# Designing a nanobody against the toxin CcdB

We start with a 119-residue nanobody that has no reliably predicted way of sitting on its target, the toxin CcdB from Sphingomonadaceae. Every structure here is computed, and every verdict on binding comes from a prediction of the interface, not from measurement.

Target: MARFGVYRARGSSVLLLDCQSDVVDLGRRLMVPLLPEAGAEIPARMPGLHPVFTIRSERLVMATHLMASVPDREIGAKLLSLSQEADQIMRAIDYLLSGY

Starting nanobody: ELQLVESGGGLVQAGGSLTVSCAASGDISSIYLIGWSRQAPGKERELVAEIIGRGRLVYADTVKGRFTISRDNAKNTLYLQMNSLKPEDTAMYYCAANPGPAAFLARHWGQGTQVTVSG

Backbone model:
Amino acid sequence: MARFGVYRARGSSVLLLDCQSDVVDLGRRLMVPLLPEAGAEIPARMPGLHPVFTIRSERLVMATHLMASVPDREIGAKLLSLSQEADQIMRAIDYLLSGY
Amino acid sequence: ELQLVESGGGLVQAGGSLTVSCAASGDISSIYLIGWSRQAPGKERELVAEIIGRGRLVYADTVKGRFTISRDNAKNTLYLQMNSLKPEDTAMYYCAANPGPAAFLARHWGQGTQVTVSG
């Protein structure tokens, strides 16, 4: 597992964005669900907090406020990496945690 | 507590069809993520089909075009219509649900129903 990787939750259609440092191994990883833009229970957009990514022709919202610790055994196949979006991802997390 | 009970499994000939059902103890229309997974002997459990949110459908590549997932909110029942069945579709089929959008953290599983495809 690698930071900014997008993984399928094992036995599920849900996608998880890995937000944890690659040098920290705790048997769990801090993940943010990527939810379909349509039908997601996301408050009115706040600039930078809930970025939208296009993955396999689908628009998915980074639901930053739903970040959770996920056991490694529940993290399934890697689909791709969003490492090119690292600045946007980290700004969303920083905004959630500190207001900038 | 959400409970899920599968039914409708059985023995079917290759090329045949079968529908399995999952009865939910709660309001199925309020469940964020509900679907079917399967586990064949000696293999890991794998996603088959799933409904997300208000009705977005996801299918595993191995079943696309052959299987159809649907739900009946009035009956609190989830269905999987399986057509053009193959021996490799033989597995225990499980209903699974997550009430909210935090994925698998609160995933509920049924007991499973066996589907066996001969031929």
């Amino acid at each position: 597992m690698a930071r900014f990787g997008v993984y399928r939750a094992r036995g599920s259609s849900v996608l998880l964005l890995d937000c944890q440092s690659d040098v920290v191994d705790l048997g769990r990883r801090l993940m943010v669900p990527l939810l379909p833009e349509a039908g997601a229970e996301i408050p009115a957009r706040m600039p930078g907090l809930h970025p939208v990514f296009t993955i396999r022709s689908e628009r998915l919202v980074m639901a930053t406020h739903l970040m959770a610790s996920v056991p490694d055994r529940e993290i399934g196949a890697k689909l791709l990496s969003l490492s090119q979006e690292a600045d946007q991802i980290m700004r969303a997390i920083d905004y959630l945690l500190s207001g900038y | 507590e959400l409970q899920l009970v599968e039914s409708g499994g059985g023995l079917v000939q290759a090329g045949g069809s079968l529908t399995v059902s999952c009865a939910a103890s709660g309001d199925i229309s309020s469940i964020y993520l509900i679907g079917w997974s399967r586990q064949a002997p000696g293999k890991e459990r794998e996603l088959v089909a799933e409904i997300i949110g208000r009705g977005r459908l996801v299918y595993a590549d191995t079943v696309k075009g052959r299987f159809t997932i649907s739900r009946d909110n009035a009956k609190n029942t989830l269905y999987l219509q399986m057509n053009s069945l193959k021996p490799e579709d033989t597995a225990m089929y499980y209903c699974a649900a997550n009430p909210g959008p935090a994925a698998f953290l609160a995933r509920h599983w049924g007991q499973g129903t066996q589907v066996t495809v001969s031929g």

Numbering runs sequentially along each chain, without an antibody scheme. Each mutant is made from, and compared with, the best design so far, which we call the working design.

1. F104V and L105I, both in the binder's CDR3 loop, are together predicted to be neutral. Val104 only grazes target Ala9 and Leu16, while Ile105 rests against target Ala68. These modest hydrophobic contacts seem insufficient to anchor the nanobody, so we keep the starting sequence.

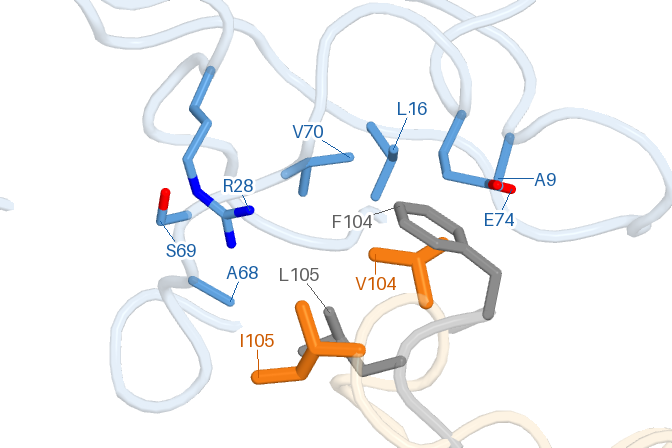
F104V and L105I near target Ala9, Leu16 and Ala68, with old side chains gray, new ones orange and target residues blue. Here and below, any dashes link polar atoms that lie close in one sampled model; the text counts only contacts that most of the models share.

2. With Y32F in CDR1 and R56Y in CDR2, the mutant is predicted to bind more tightly. Phe32 meets target Leu35, while Tyr56 lies against target Pro36 and Gly39 and hydrogen-bonds to Glu58. Aromatic rings plausibly suit this largely nonpolar patch, though we cannot divide the credit. Both enter the working design.

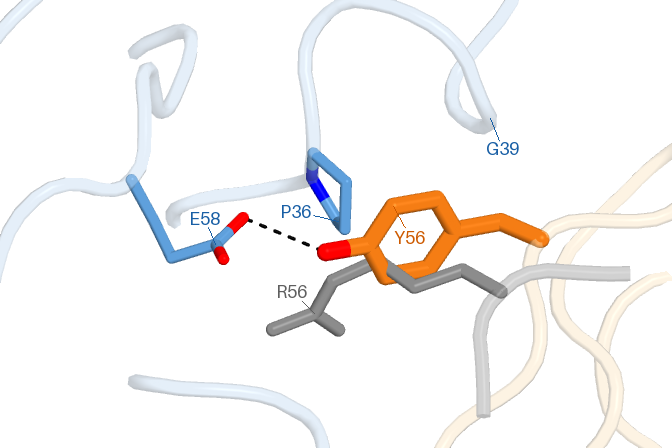
R56Y beside target Pro36, Gly39 and Glu58.

3. The CDR3 pair G100S and P101M is expected to enhance affinity. Position 100 makes no persistent contact before or after. Where Pro101 touched only target Leu66, Met101 also reaches Leu35, Ala40 and Ile42, and binder Phe104 gains contact with Leu66. Longer hydrophobic reach may explain the gain, and we carry both substitutions forward.

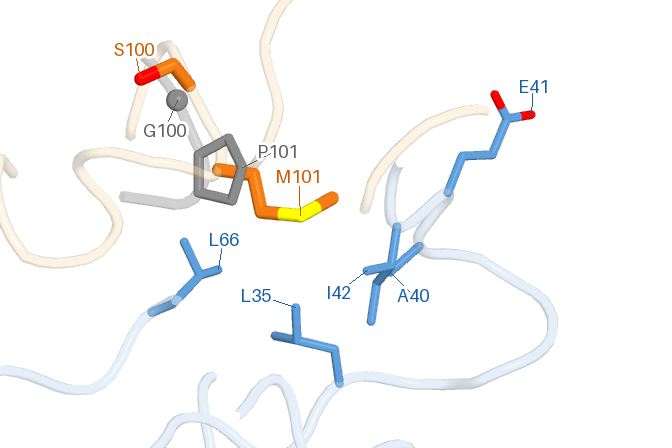
G100S and P101M with target Leu35, Ala40, Ile42 and Leu66.

4. E50K and Y56K, both in CDR2, are predicted to destabilize the complex severely. Glu50 had hydrogen-bonded to target Ser13, and Tyr56 to target Glu58; now the nanobody cannot be placed with confidence. Reversing a charge, removing a ring, or both could be responsible. Neither substitution is kept.

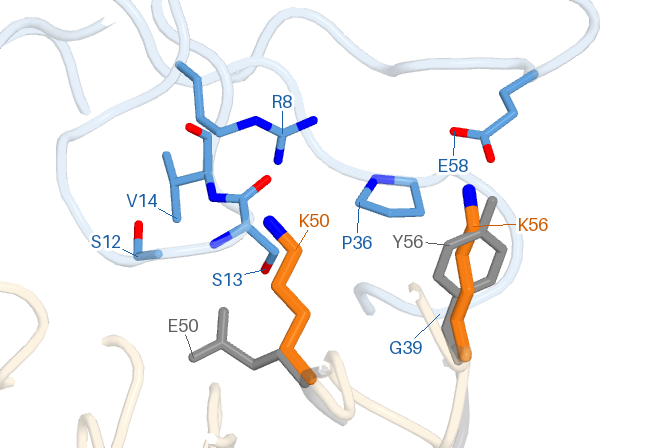
E50K and Y56K laid onto the earlier pose, near target Ser13, Pro36 and Glu58.

5. Next come I52W and R54S in CDR2, together predicted to be beneficial. Ile52 touched only target Pro36, whereas Trp52 spreads across Val14, Leu35, Pro36, Gly39 and Ala40 and hydrogen-bonds to Ser13. Its broad ring appears to bridge two target loops. Position 54 trades a salt bridge with target Glu41 for hydrogen bonds to the backbone of Ala38 and Gly39. This becomes the working design.

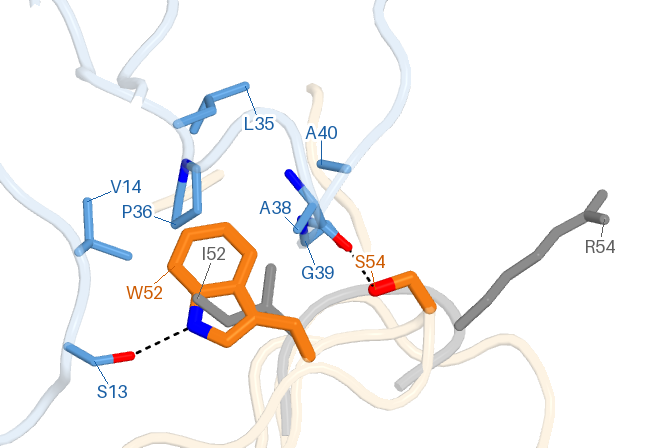
I52W and R54S among target Ser13, Val14, Pro36, Ala38 and Gly39.

6. The W52T mutant is predicted to bind much more weakly. Threonine holds none of tryptophan's contacts, and binder Tyr56 also loses target Ala38 and Gly39. A short side chain apparently cannot span this gap or support its neighbours. Trp52 stays.

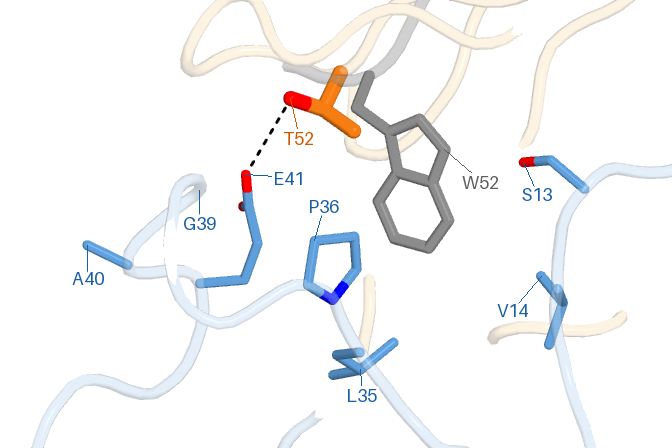
W52T facing target Ser13, Val14, Leu35 and Pro36.

7. Combining L33H in CDR1 with E50N is expected to reduce affinity sharply. Position 33 only brushes the target either way. Asn50 still bonds to target Ser13 but loses the bond to its backbone, and binder Trp52 loses its own Ser13 bond. A new salt bridge from binder Arg107 to target Glu74 apparently cannot compensate, so we drop the pair.

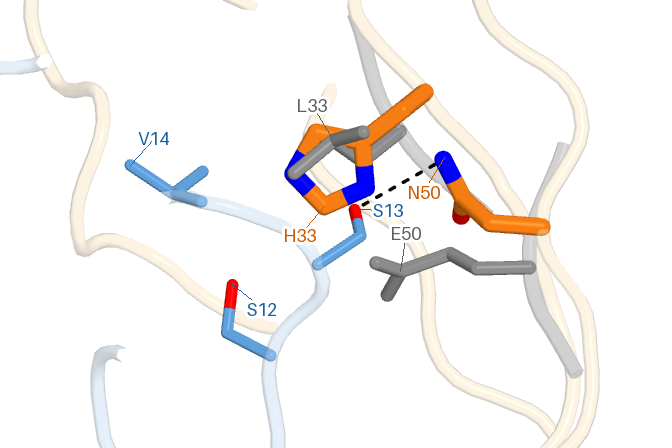
L33H and E50N beside target Ser12, Ser13 and Val14.

8. S54V is predicted to be deleterious. Serine hydrogen-bonded to the backbone of target Ala38 and Gly39, while valine hardly reaches them. This loop edge probably prefers a side chain that can donate a hydrogen bond, and the working design stands.

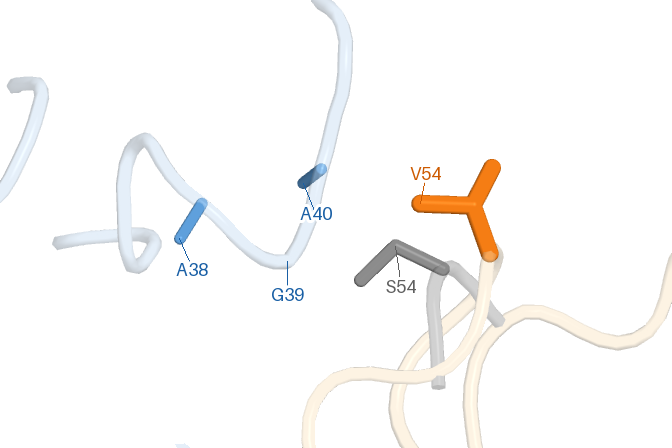
S54V next to target Ala38, Gly39 and Ala40.

9. In CDR3, F104I is expected to leave affinity about the same. Phenylalanine touched target Leu16, Pro33, Leu66 and Ala68; isoleucine touches Val14 and Pro33. New contacts elsewhere, including binder Phe32 on target Ala40, may offset the smaller footprint. We retain Phe104.

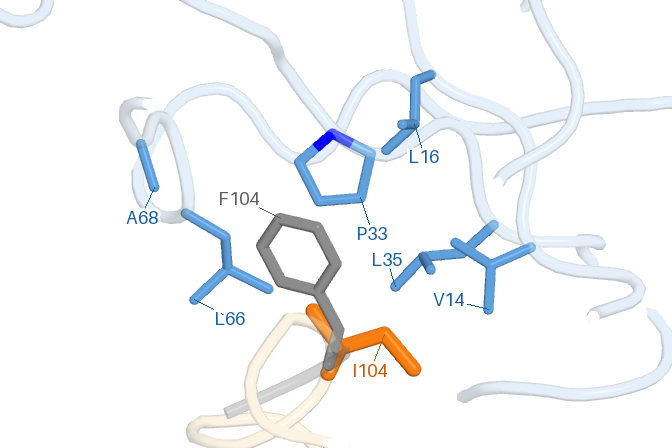
F104I among target Val14, Leu16, Pro33, Leu66 and Ala68.

10. Together, L33F and Y56L are predicted to destabilize the complex greatly. Phe33 now rests on target Val14, but Leu56 keeps only target Pro36, giving up Ala38, Gly39 and the hydrogen bond to Glu58. Losing tyrosine's ring and hydroxyl is a likely cause, though not an isolated one. We keep neither.

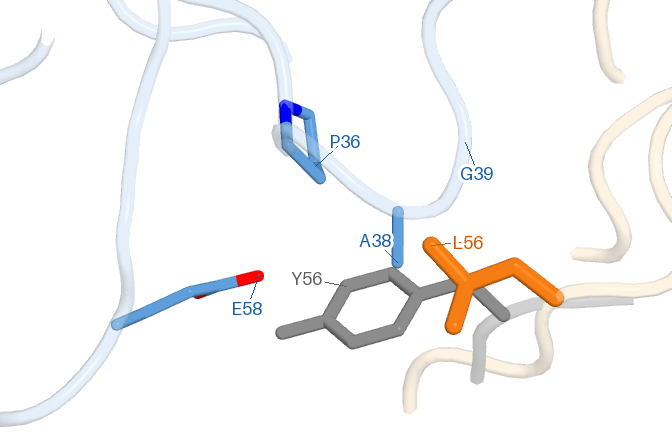
Y56L with target Pro36, Ala38, Gly39 and Glu58.

11. With M101D, the nanobody is predicted to bind more weakly. Aspartate keeps methionine's contact with target Leu66 but loses Leu35. A short, charged side chain is presumably a poor partner for two leucines, so Met101 remains.

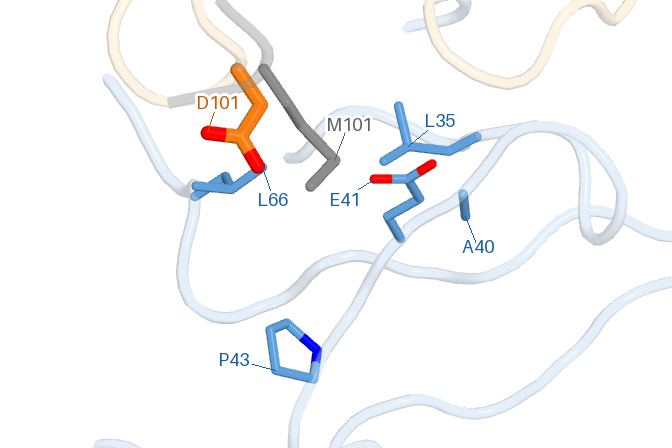
M101D near target Leu35, Ala40 and Leu66.

12. E50H with W52T is predicted to be strongly deleterious. Both original side chains hydrogen-bonded to target Ser13, and without them no dependable binding arrangement emerges. Since W52T alone was already very costly, we learn little about histidine itself. The mutant is set aside.

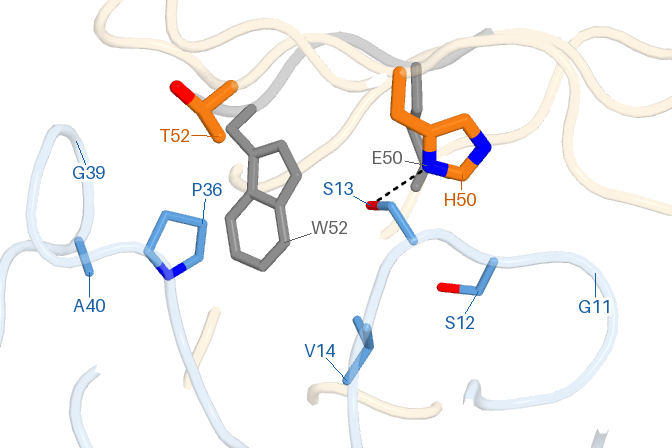
E50H and W52T laid onto the earlier pose, near target Ser12, Ser13 and Pro36.

13. S54R, which restores the original arginine, is predicted to stabilize the complex. Where serine bonded to target Ala38 and Gly39, Arg54 bonds to the backbone of Glu37 and lies along Gly39, Ala40 and Glu41. The backbones of binder Gly53 and Arg54 also hydrogen-bond to that of target Gly39. The earlier salt bridge does not return, so close fit seems the better explanation. Arg54 joins the working design.

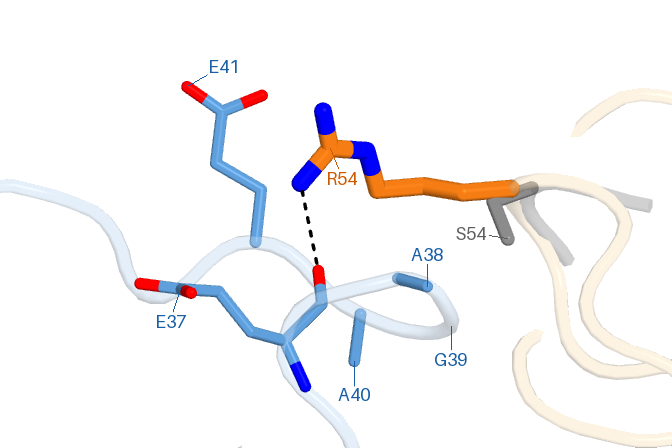
S54R along the target loop from Glu37 to Glu41.

14. Y56R, paired with R107D in CDR3, is expected to reduce affinity greatly. Arg56 forms a salt bridge with target Glu58 but loses Ala38 and Gly39. Asp107 gives up arginine's hold on target Ser12 and the Gly11 backbone. One matched pair of charges apparently cannot repay these losses, and we discard both substitutions.

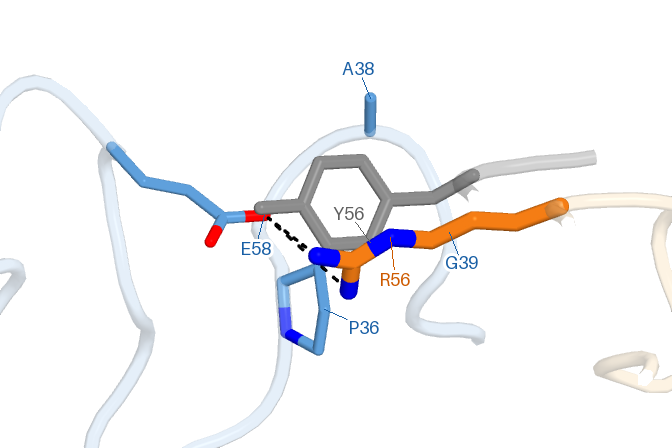
Y56R beside target Pro36, Ala38, Gly39 and Glu58.

15. The mutant carrying W52I and, in CDR3, A102P is predicted to bind far more weakly. Pro102 gains target Val14, but Ile52 holds only target Pro36, and binder Gly53 and Arg54 each lose a hydrogen bond. Proline may contribute, yet the pattern suggests that hydrophobicity alone is not enough at position 52. Neither is adopted.

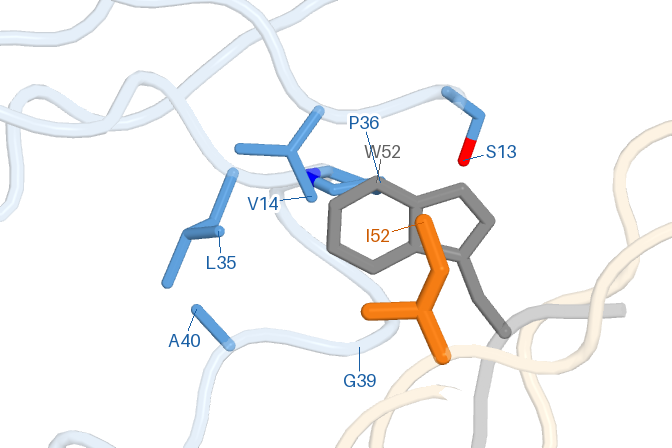
W52I facing target Ser13, Val14, Pro36 and Gly39.

16. L33N and G53L are together predicted to be highly deleterious. Position 33 remains at the fringe of the interface. Leu53 loses glycine's backbone bond to target Gly39, and binder Arg54 loses its bonds to target Glu37 and Gly39. Added bulk may keep the two backbones apart. The working design is unchanged.

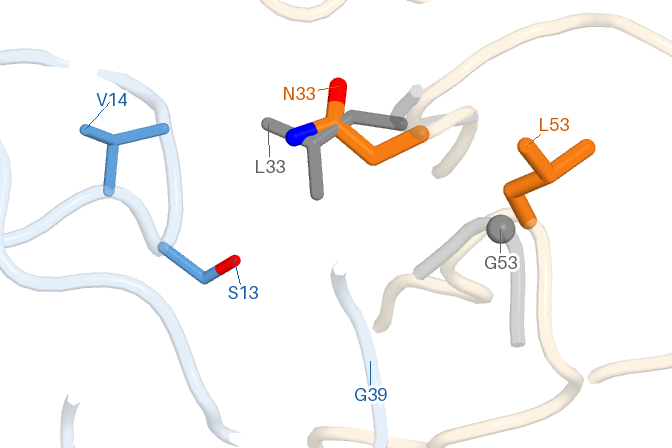
L33N and G53L with target Ser13, Val14 and Gly39.

17. E50H, this time with L105A in CDR3, is predicted to destabilize the complex badly. The pair removes the carboxylate that bonded to target Ser13 and the leucine that rested on target Val70. The nanobody's placement becomes uncertain, so contacts cannot tell us which loss matters more. We take neither forward.

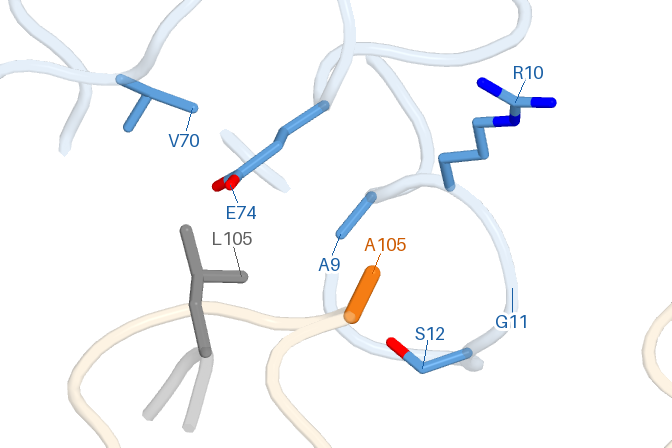
L105A laid onto the earlier pose, near target Ala9, Val70 and Glu74.

18. W52M is expected to reduce affinity steeply. Methionine reaches target Pro36 and Gly39, but misses Val14, Leu35, Ala40 and the hydrogen bond to Ser13. Binder Gly53 and Arg54 again lose bonds. A flexible chain seems no replacement for the broad, rigid ring, so we keep tryptophan.

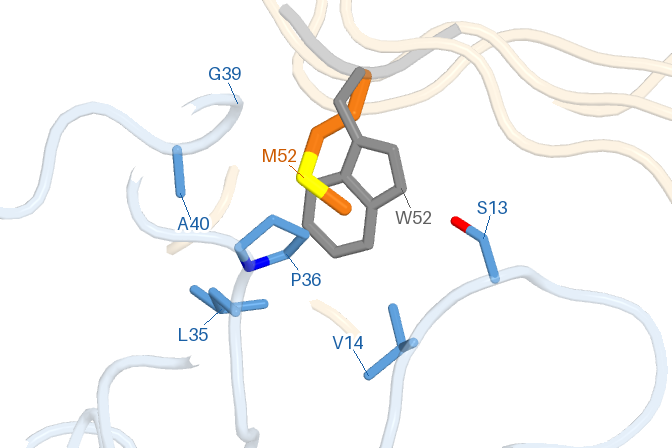
W52M among target Ser13, Val14, Leu35, Pro36 and Gly39.

The best design overall is mutant 13, which differs from the start by Y32F, I52W, R56Y, G100S and P101M. It has a confidently modelled interface and is predicted to bind far more tightly than the starting nanobody.

Final nanobody: ELQLVESGGGLVQAGGSLTVSCAASGDISSIFLIGWSRQAPGKERELVAEIWGRGYLVYADTVKGRFTISRDNAKNTLYLQMNSLKPEDTAMYYCAANPSMAAFLARHWGQGTQVTVSG

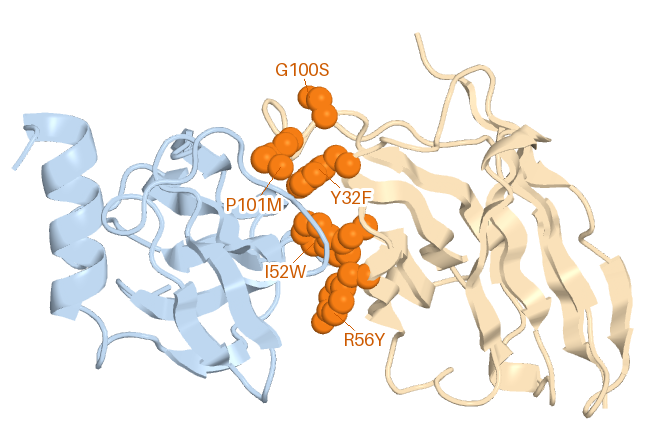
The whole final complex, with the target pale blue, the binder pale orange and side chains that differ from the start as orange spheres.

So what does this target want? The predictions favor a CDR2 that grips two target loops, one around Ser13 and the other from Leu35 to Glu41. Binder Trp52 spans them and has the clearest support. At binder position 54, hydrogen-bond donors are preferred, arginine above serine. Paired substitutions also point to a carboxylate at 50, glycine at 53, and tyrosine's ring and hydroxyl at 56.

Around this core, the models favor hydrophobic binder residues: Phe32 on target Leu35, Met101 on target Leu35 and Leu66, Leu105 on target Val70, and phenylalanine or isoleucine at 104. Binder Arg107 and the framework's Glu44 add polar links to target Gly11 and Arg10, respectively. The predictions argue against shrinking Trp52, placing valine at 54 or putting aspartate at 101 and, less directly, against adding bulk at 53 or replacing Glu50 or Tyr56.